Substitutions in a nanobody against a lysozyme inhibitor domain

The target was the C-type lysozyme inhibitor domain-containing protein from Symbiopectobacterium.

Target sequence: MNYRAVIPLALLLLLTAGCSAPQGMNCQGEVKTLPGHPIGMTSAIIIDNTVAFSVLMPKQRIESGLLHSVDSSRYVPWAVTKEGYLAQRLSGNRFCIINPEKNEYTIYQCQ

Starting nanobody, numbered sequentially along the chain: QVQLVESGGGSVQAGGSLRLSCAASGNTSSINSMGWFRQAPGKEREGVAALGTRDLTTYYADSVKGRFTVSLDNAKNTVYLQMNSLKPEDTALYYCAAFVFPGDVVILDPELYNYWGQGTQVTVSA

Computed backbone of the complex, before any changes:
């Protein structure tokens, strides 16, 4: 009478440890006034899955939500965040957050 | 859902004038800003002039201030660019663009505009 061999706990841990979420990109942001005058630099981690993105900062997380117009040959995919920001996916490594209350925008370059 | 059609491009001698038109159609009530952008051969696209459609705030690139004027005809959903005292350096493909956002935002950065026309050529000979 042979019992089914129990899968070792170490093998189960290896299987669960092999699943990972997509890693964020390290990004530098140039902050500008709406007319385009530079104010300063900032940084963030951006997680991008093409149809939405997240901007991660030490004290704030911005979620784009579902971007309008995933076929962007003529125009930029965009969404309005819960905070009232305009989020734009410029490319796979460039992203914009516009804060209309502060009259500022930030373009993030990622690599 | 927004279509932009430019017209009025052409060739002119230095010191001359041209007037560009951009007619917007489709869902135009959502447009917050319209602007003119240009691209010379071998150069990046740059902002020329932009206008807010509600408050009529205008921004101009330093290179065109005092020579170019942007204006809006709300009844026709048409933005104009009056270009005076044209220089050979103004030779470029000129694009109309529209920015859609539920708020009053006027931006002179081409990377942020949602909708684009096909462009109209302006050539200024010495």
């Amino acid at each position: 009478m042979n019992y089914r061999a129990v899968i070792p706990l170490a093998l189960l841990l290896l299987l669960t440890a092999g699943c990972s979420a997509p890693q964020g990109m390290n990004c530098q942001g140039e902050v500008k006034t709406l007319p385009g005058h530079p104010i300063g630099m900032t940084s963030a981690i951006i997680i991008d899955n093409t149809v939405a993105f997240s901007v991660l900062m030490p004290k704030q997380r911005i979620e784009s939500g579902l971007l309008h117009s995933v076929d962007s040959s003529r125009y930029v995919p965009w969404a309005v965040t819960k905070e009232g920001y305009l989020a734009q996916r410029l490319s796979g490594n460039r992203f914009c957050i516009i804060n209309p209350e502060k009259n500022e925008y930030t373009i993030y370059q990622c690599q | 859902q927004v279509q932009l059609v430019e017209s009025g491009g052409g060739s002119v001698q230095a010191g001359g004038s041209l007037r560009l038109s951009c007619a917007a159609s489709g869902n135009t009530s959502s447009i917050n800003s319209m602007g003119w952008f240009r691209q010379a051969p071998g150069k990046e696209r740059e902002g020329v002039a932009a206008l807010g459609t509600r408050d009529l705030t205008t921004y101009y690139a330093d290179s065109v201030k005092g020579r170019f004027t942007v204006s809006l005809d709300n009844a026709k959903n048409t933005v104009y660019l009056q270009m005076n005292s044209l220089k050979p350096e103004d030779t470029a493909l000129y694009y109309c663009a529209a920015f859609v956002f539920p708020g009053d935002v006027v931006i002179l950065d081409p990377e942020l505009y949602n909708y684009w026309g096909q462009g109209t050529q302006v050539t200024v000979s010495a």

All structures and binding outcomes here were computed, with no experimental measurements behind them.

1. The first variant carried Y59V in the binder's CDR2, where the tyrosine had no consistent target contact. Following the substitution, the complex showed roughly unchanged predicted binding. V59 touched target P35, and the pose shifted, trading some CDR3 contacts for others. The gains and losses may have cancelled, and the starting design remained the parent sequence.

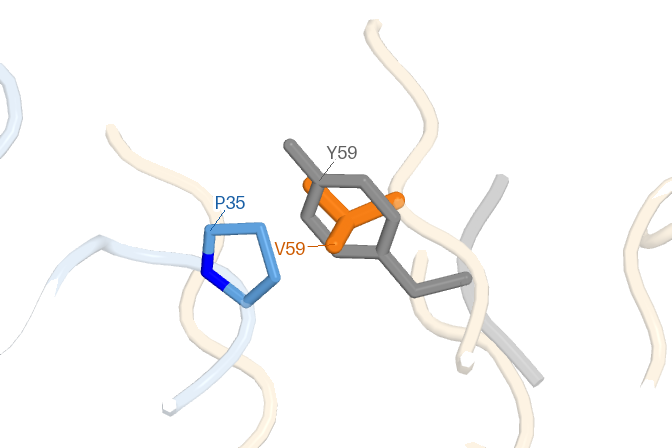
Y59V with target P35, showing the old side chain in gray, the new one in orange and the target in blue. Here and below, any dashes link polar atoms that lie close in one sampled model; the description keeps to bonds found in a majority of the models.

2. E111Q and L112G were made together in CDR3. E111 had touched target L90 and formed a salt bridge with R94, while L112 lay against target C96 and Y105, its backbone hydrogen-bonded to Q88. Per the model, the pair probably lowered affinity. No reliable pose emerged. Losing either the charge or the hydrophobic side chain could have been responsible.

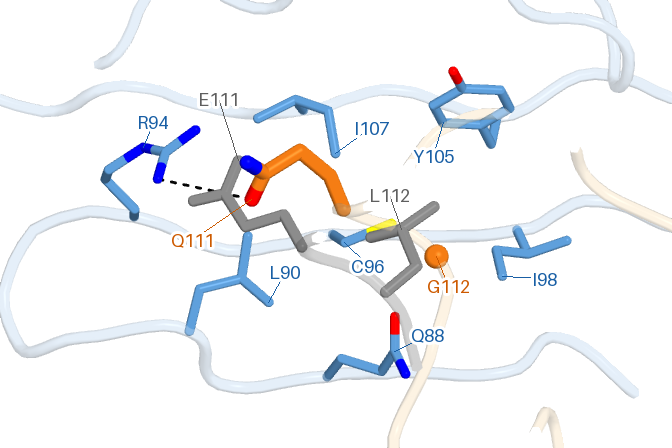
E111Q and L112G with target Q88, L90, R94, C96 and Y105.

3. V105Y replaced a CDR3 valine that rested on target L34. The modelled interface was plausibly more stable afterward. The tyrosine reached target L86, I98 and P100, and the pose shifted, bringing binder F101 and P102 onto target W78. The larger ring probably covered this hydrophobic surface more fully. This variant became the parent sequence.

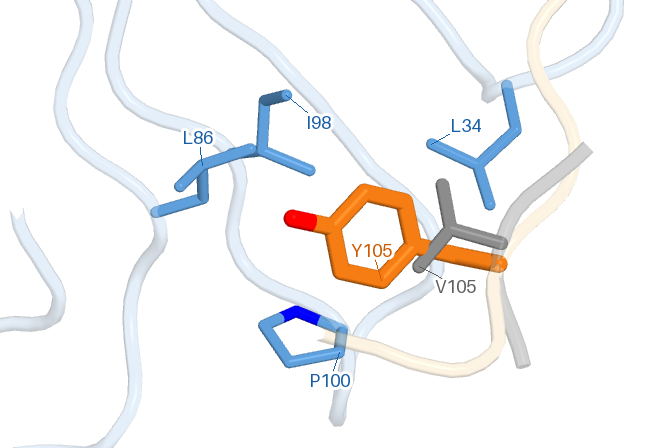
V105Y with target L34, L86, I98 and P100.

4. Y105P exchanged that same binder tyrosine, lying across target L86, I98 and P100, for proline. The complex then showed severely impaired predicted binding. The binder could not be placed with confidence. Proline lacks the tyrosine's reach and restricts the backbone, either of which might have mattered, and the tyrosine was kept.

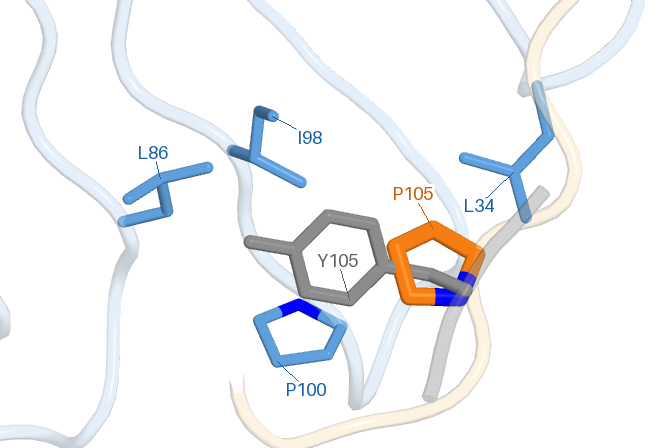
Binder Y105P with target L34, L86, I98 and P100.

5. F101S and I107F changed two CDR3 residues: F101 had contacted target V76, W78 and L86, and binder I107 had touched target L34. Per the model, the combination probably lowered affinity sharply. There was no dependable pose to inspect. Serine may have left hydrophobic surface uncovered, or phenylalanine may have crowded its neighbors, but the effects could not be separated.

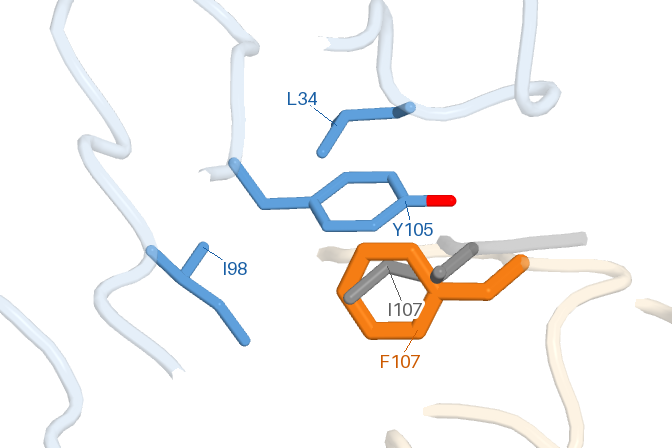
Binder I107F with target L34, I98 and Y105.

6. L112F enlarged the binder leucine that sat against target L90, C96 and Y105. The resulting interface was predicted to be far less stable, and its geometry was uncertain. Together with the earlier variant containing glycine here, this suggested a site suited to leucine's size and shape.

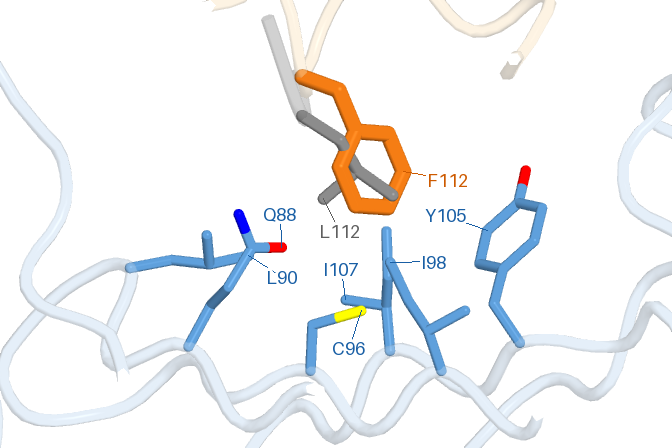
L112F with target Q88, L90, C96 and Y105.

7. Y113T altered a CDR3 tyrosine with no persistent target contact. Following the substitution, the complex showed impaired predicted binding and no well-defined pose. Direct contacts did not explain the loss, although the tyrosine may have supported the loop's shape.

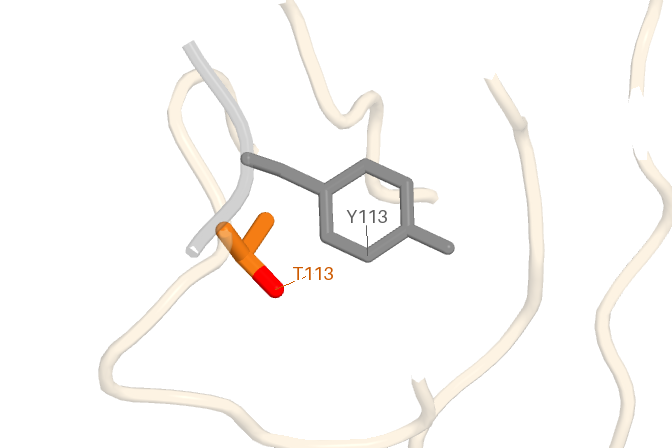
Binder Y113T, with no target residue near enough to draw.

8. Y59E put a negative charge in place of the binder tyrosine, which by now touched target L34 and P35. Per the model, it probably lowered affinity. Glutamate kept only the P35 contact. Elsewhere, binder D109 gained a salt bridge to target K32, and binder E111 lost contact with target L90. A carboxylate was probably a poor match for the nonpolar L34 and P35.

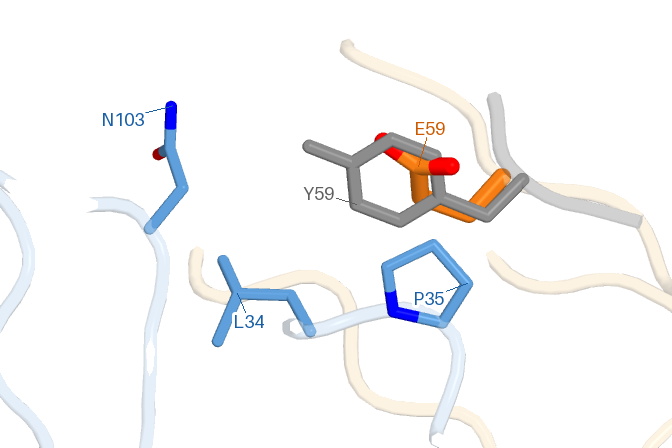
Y59E with target L34, P35 and N103.

9. F101P and D109E came together in CDR3. F101 had covered target V76, W78 and L86, while D109 touched and hydrogen-bonded to target Y105. The computed interface was plausibly more stable with the pair. P101 retained W78 and L86, and E109 lay against target Y105 and I107, although binder L108 lost its backbone hydrogen bond to target L34. Proline may have stiffened the loop, and glutamate offered more reach, but neither was tested alone. Both entered the parent sequence.

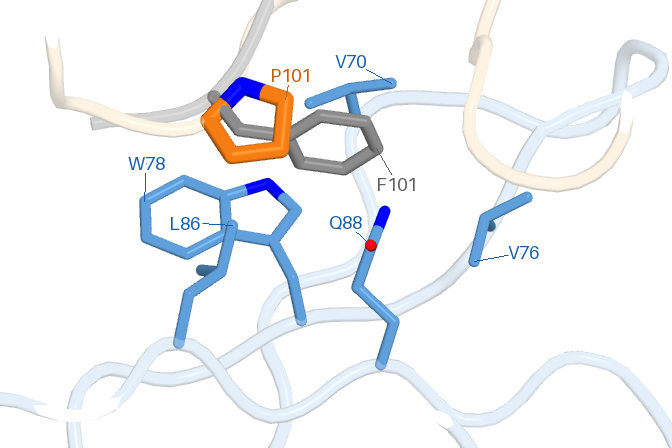
F101P with target V76, W78 and L86.

10. Y59F removed the hydroxyl from the binder tyrosine resting on target P35. Predicted binding was essentially unchanged following the substitution. Phenylalanine made the same contact, suggesting that the hydroxyl contributed little. The parent sequence kept Y59.

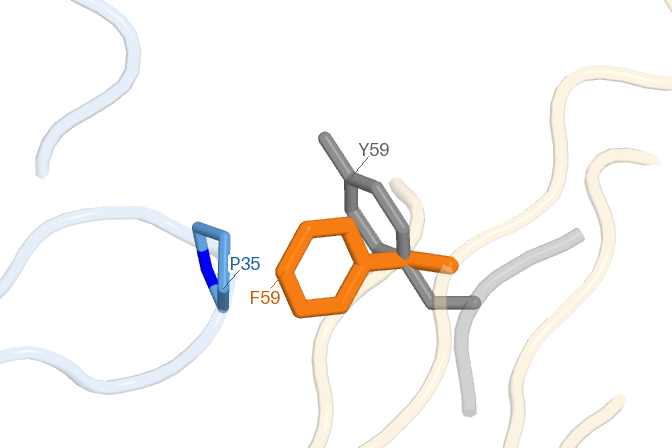
Y59F with target P35.

11. F99M replaced a CDR3 phenylalanine that leaned on target L86. Per the model, it probably reduced affinity. Methionine only grazed target L86 and I98. Contacts appeared elsewhere, including a hydrogen bond from binder D62 to target H37, but apparently did not compensate for a side chain that packed loosely and offered no polar bond in return.

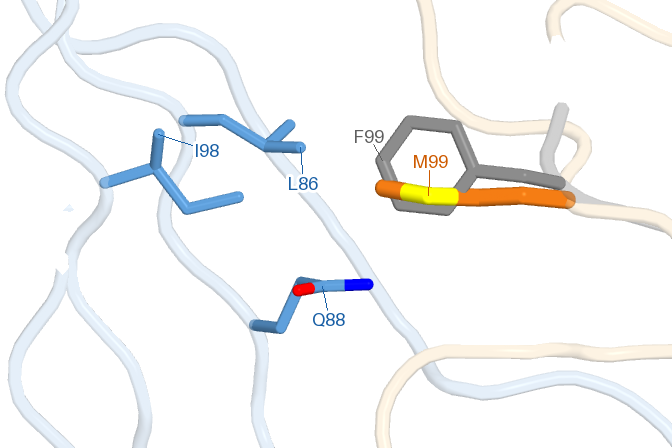
F99M with target L86, Q88 and I98.

12. P101M replaced the binder proline seated against target W78 and L86. The modelled interface was much less stable afterward. Methionine touched the same two residues, and other contacts were gained, so the contacts did not account for the result. Proline's contribution may have been its compact shape or its restraint of the backbone.

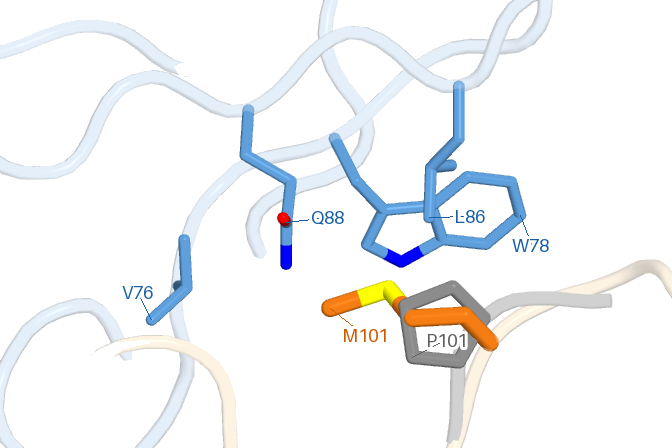
P101M with target V76, W78, L86 and Q88.

13. F99R put arginine in place of the binder phenylalanine beside target L86. Following the substitution, the complex showed improved predicted binding. R99 hydrogen-bonded to target Q88, which binder L112 released, and binder Q1 and D62 gained hydrogen bonds to target D71 and H37, respectively. Since the D62 bond had also appeared with methionine, arginine's long reach to the polar Q88 was the likelier explanation. R99 was carried into the parent sequence.

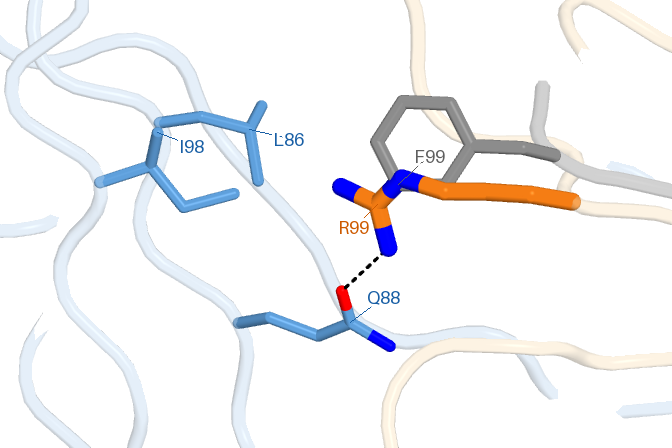
F99R with target L86, Q88 and I98.

14. I107T and N114D were combined in CDR3. Binder I107 had nestled among target L34, I98 and Y105, while N114 touched target V76 and made a backbone hydrogen bond to R74. Per the model, the pair probably lowered affinity greatly. The binder adopted a different pose, with T107 hydrogen-bonded to the backbone of target I39 and D114 lacking a stable partner. This variant alone could not show which substitution was responsible.

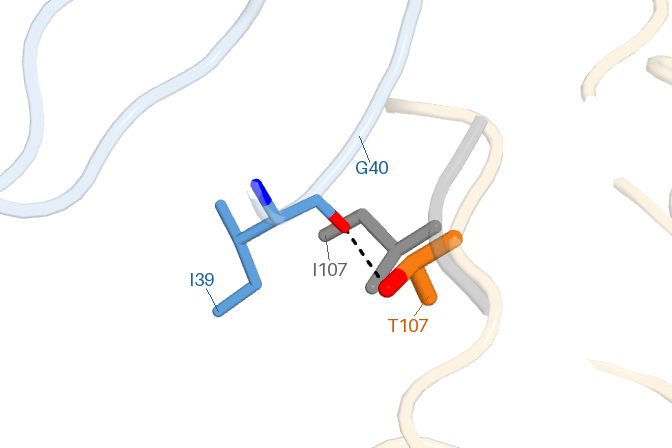
Binder I107T with target I39 and G40, the old binder laid onto the new pose.

15. I107T was then made alone, at the binder isoleucine between target L34, I98 and Y105. The predicted interface was far less stable than that of the parent sequence. Threonine hydrogen-bonded to the backbone of target L34, but the pose shifted and binder Y59 left target L34 and P35. In this background, the new bond apparently could not replace isoleucine's hydrophobic packing.

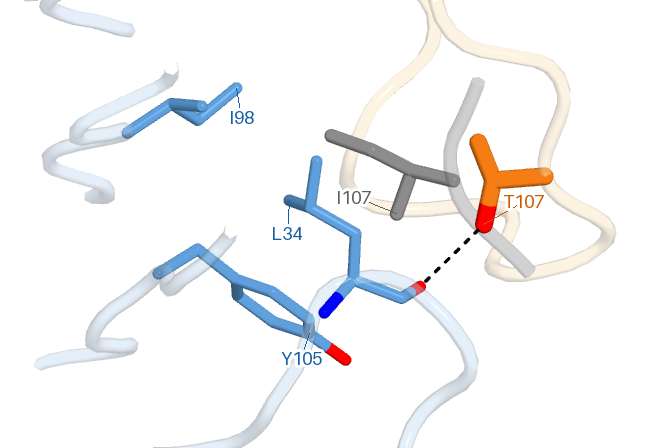
Binder I107T with target L34, I98 and Y105.

16. Y105V was paired with I107T. Binder Y105 had touched target L34, I98 and P100, sharing the first two with binder I107. Following both substitutions, predicted binding was about the same as for the parent sequence, which was retained. V105 contacted target L34 and I98, while T107 both touched L34 and hydrogen-bonded to its backbone. Valine thus offset the cost of threonine, perhaps by leaving it room to settle, and the two positions appeared to be coupled.

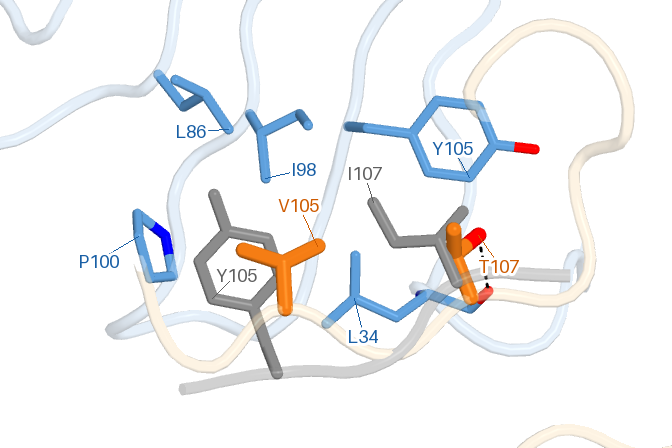
Binder Y105V and I107T with target L34, L86, I98, P100 and Y105.

17. E111S shortened the binder glutamate that lay against target L90 and formed a salt bridge with R94. Per the model, it probably caused a large drop in affinity. Serine merely brushed target L90, R94 and I107, and the contacts of binder R99 with target Q88 and binder P101 with target W78 disappeared. The salt bridge probably anchored the loop, consistent with the earlier variant containing E111Q.

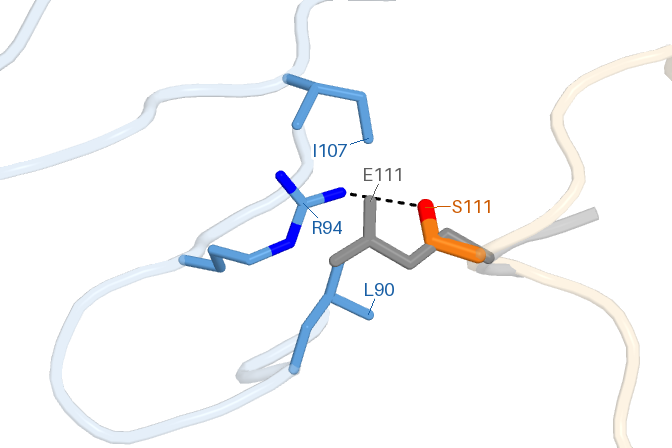
E111S with target L90, R94 and I107.

18. S33A in CDR1 accompanied N114D in CDR3. S33 had no regular target contact, whereas N114 touched target V76 and bonded through its backbone to R74. The modelled interface was plausibly as stable as before. A33 also lacked a partner, and D114 lost V76 but kept the R74 bond, probably because a backbone bond depends little on the side chain. Neither substitution was carried forward.

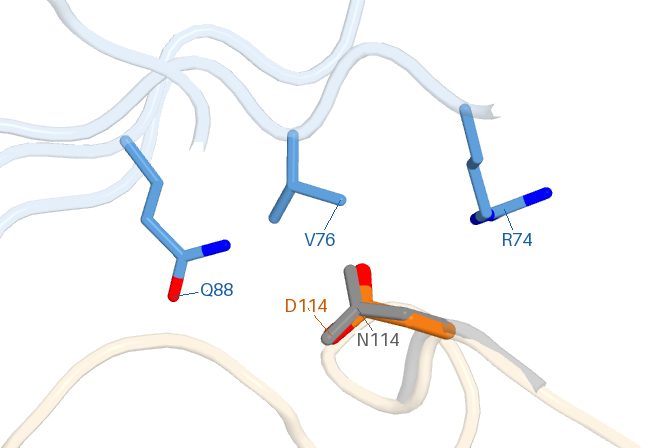
N114D with target R74, V76 and Q88.

The best design overall was variant 13, which carried F99R, F101P, V105Y and D109E and was predicted to bind far better than the starting nanobody.

Final sequence: QVQLVESGGGSVQAGGSLRLSCAASGNTSSINSMGWFRQAPGKEREGVAALGTRDLTTYYADSVKGRFTVSLDNAKNTVYLQMNSLKPEDTALYYCAARVPPGDYVILEPELYNYWGQGTQVTVSA

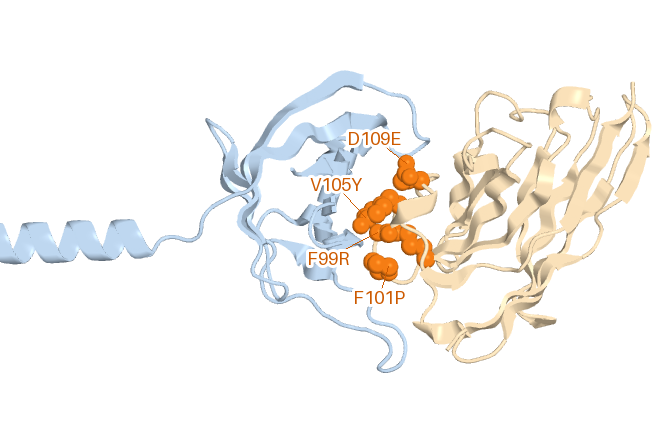
The final complex, with the target in pale blue, the binder in pale orange and the side chains that differ from the start as orange spheres.

The predictions favored a binder whose CDR3 covered the hydrophobic face of the target's strands and paired with the polar residues there. The packing came from proline at binder position 101 against target W78 and L86, tyrosine at 105 and isoleucine at 107 around target L34 and I98, and leucine at 112 against target L90 and C96. The favored polar residues were arginine at 99 for target Q88 and glutamate at 111 for target R94. Glutamate at 109 reached target K32 in the final design, though its own contribution was never isolated. In CDR2, position 59 accepted an uncharged, largely nonpolar side chain beside target P35.

The predictions disfavored glutamate at binder position 59, methionine at 99 or 101, proline at 105, loss of the charge at 111 and phenylalanine at 112. Threonine was also disfavored at 113, even though that position made no lasting target contact, and at 107 it was tolerated only alongside valine at 105.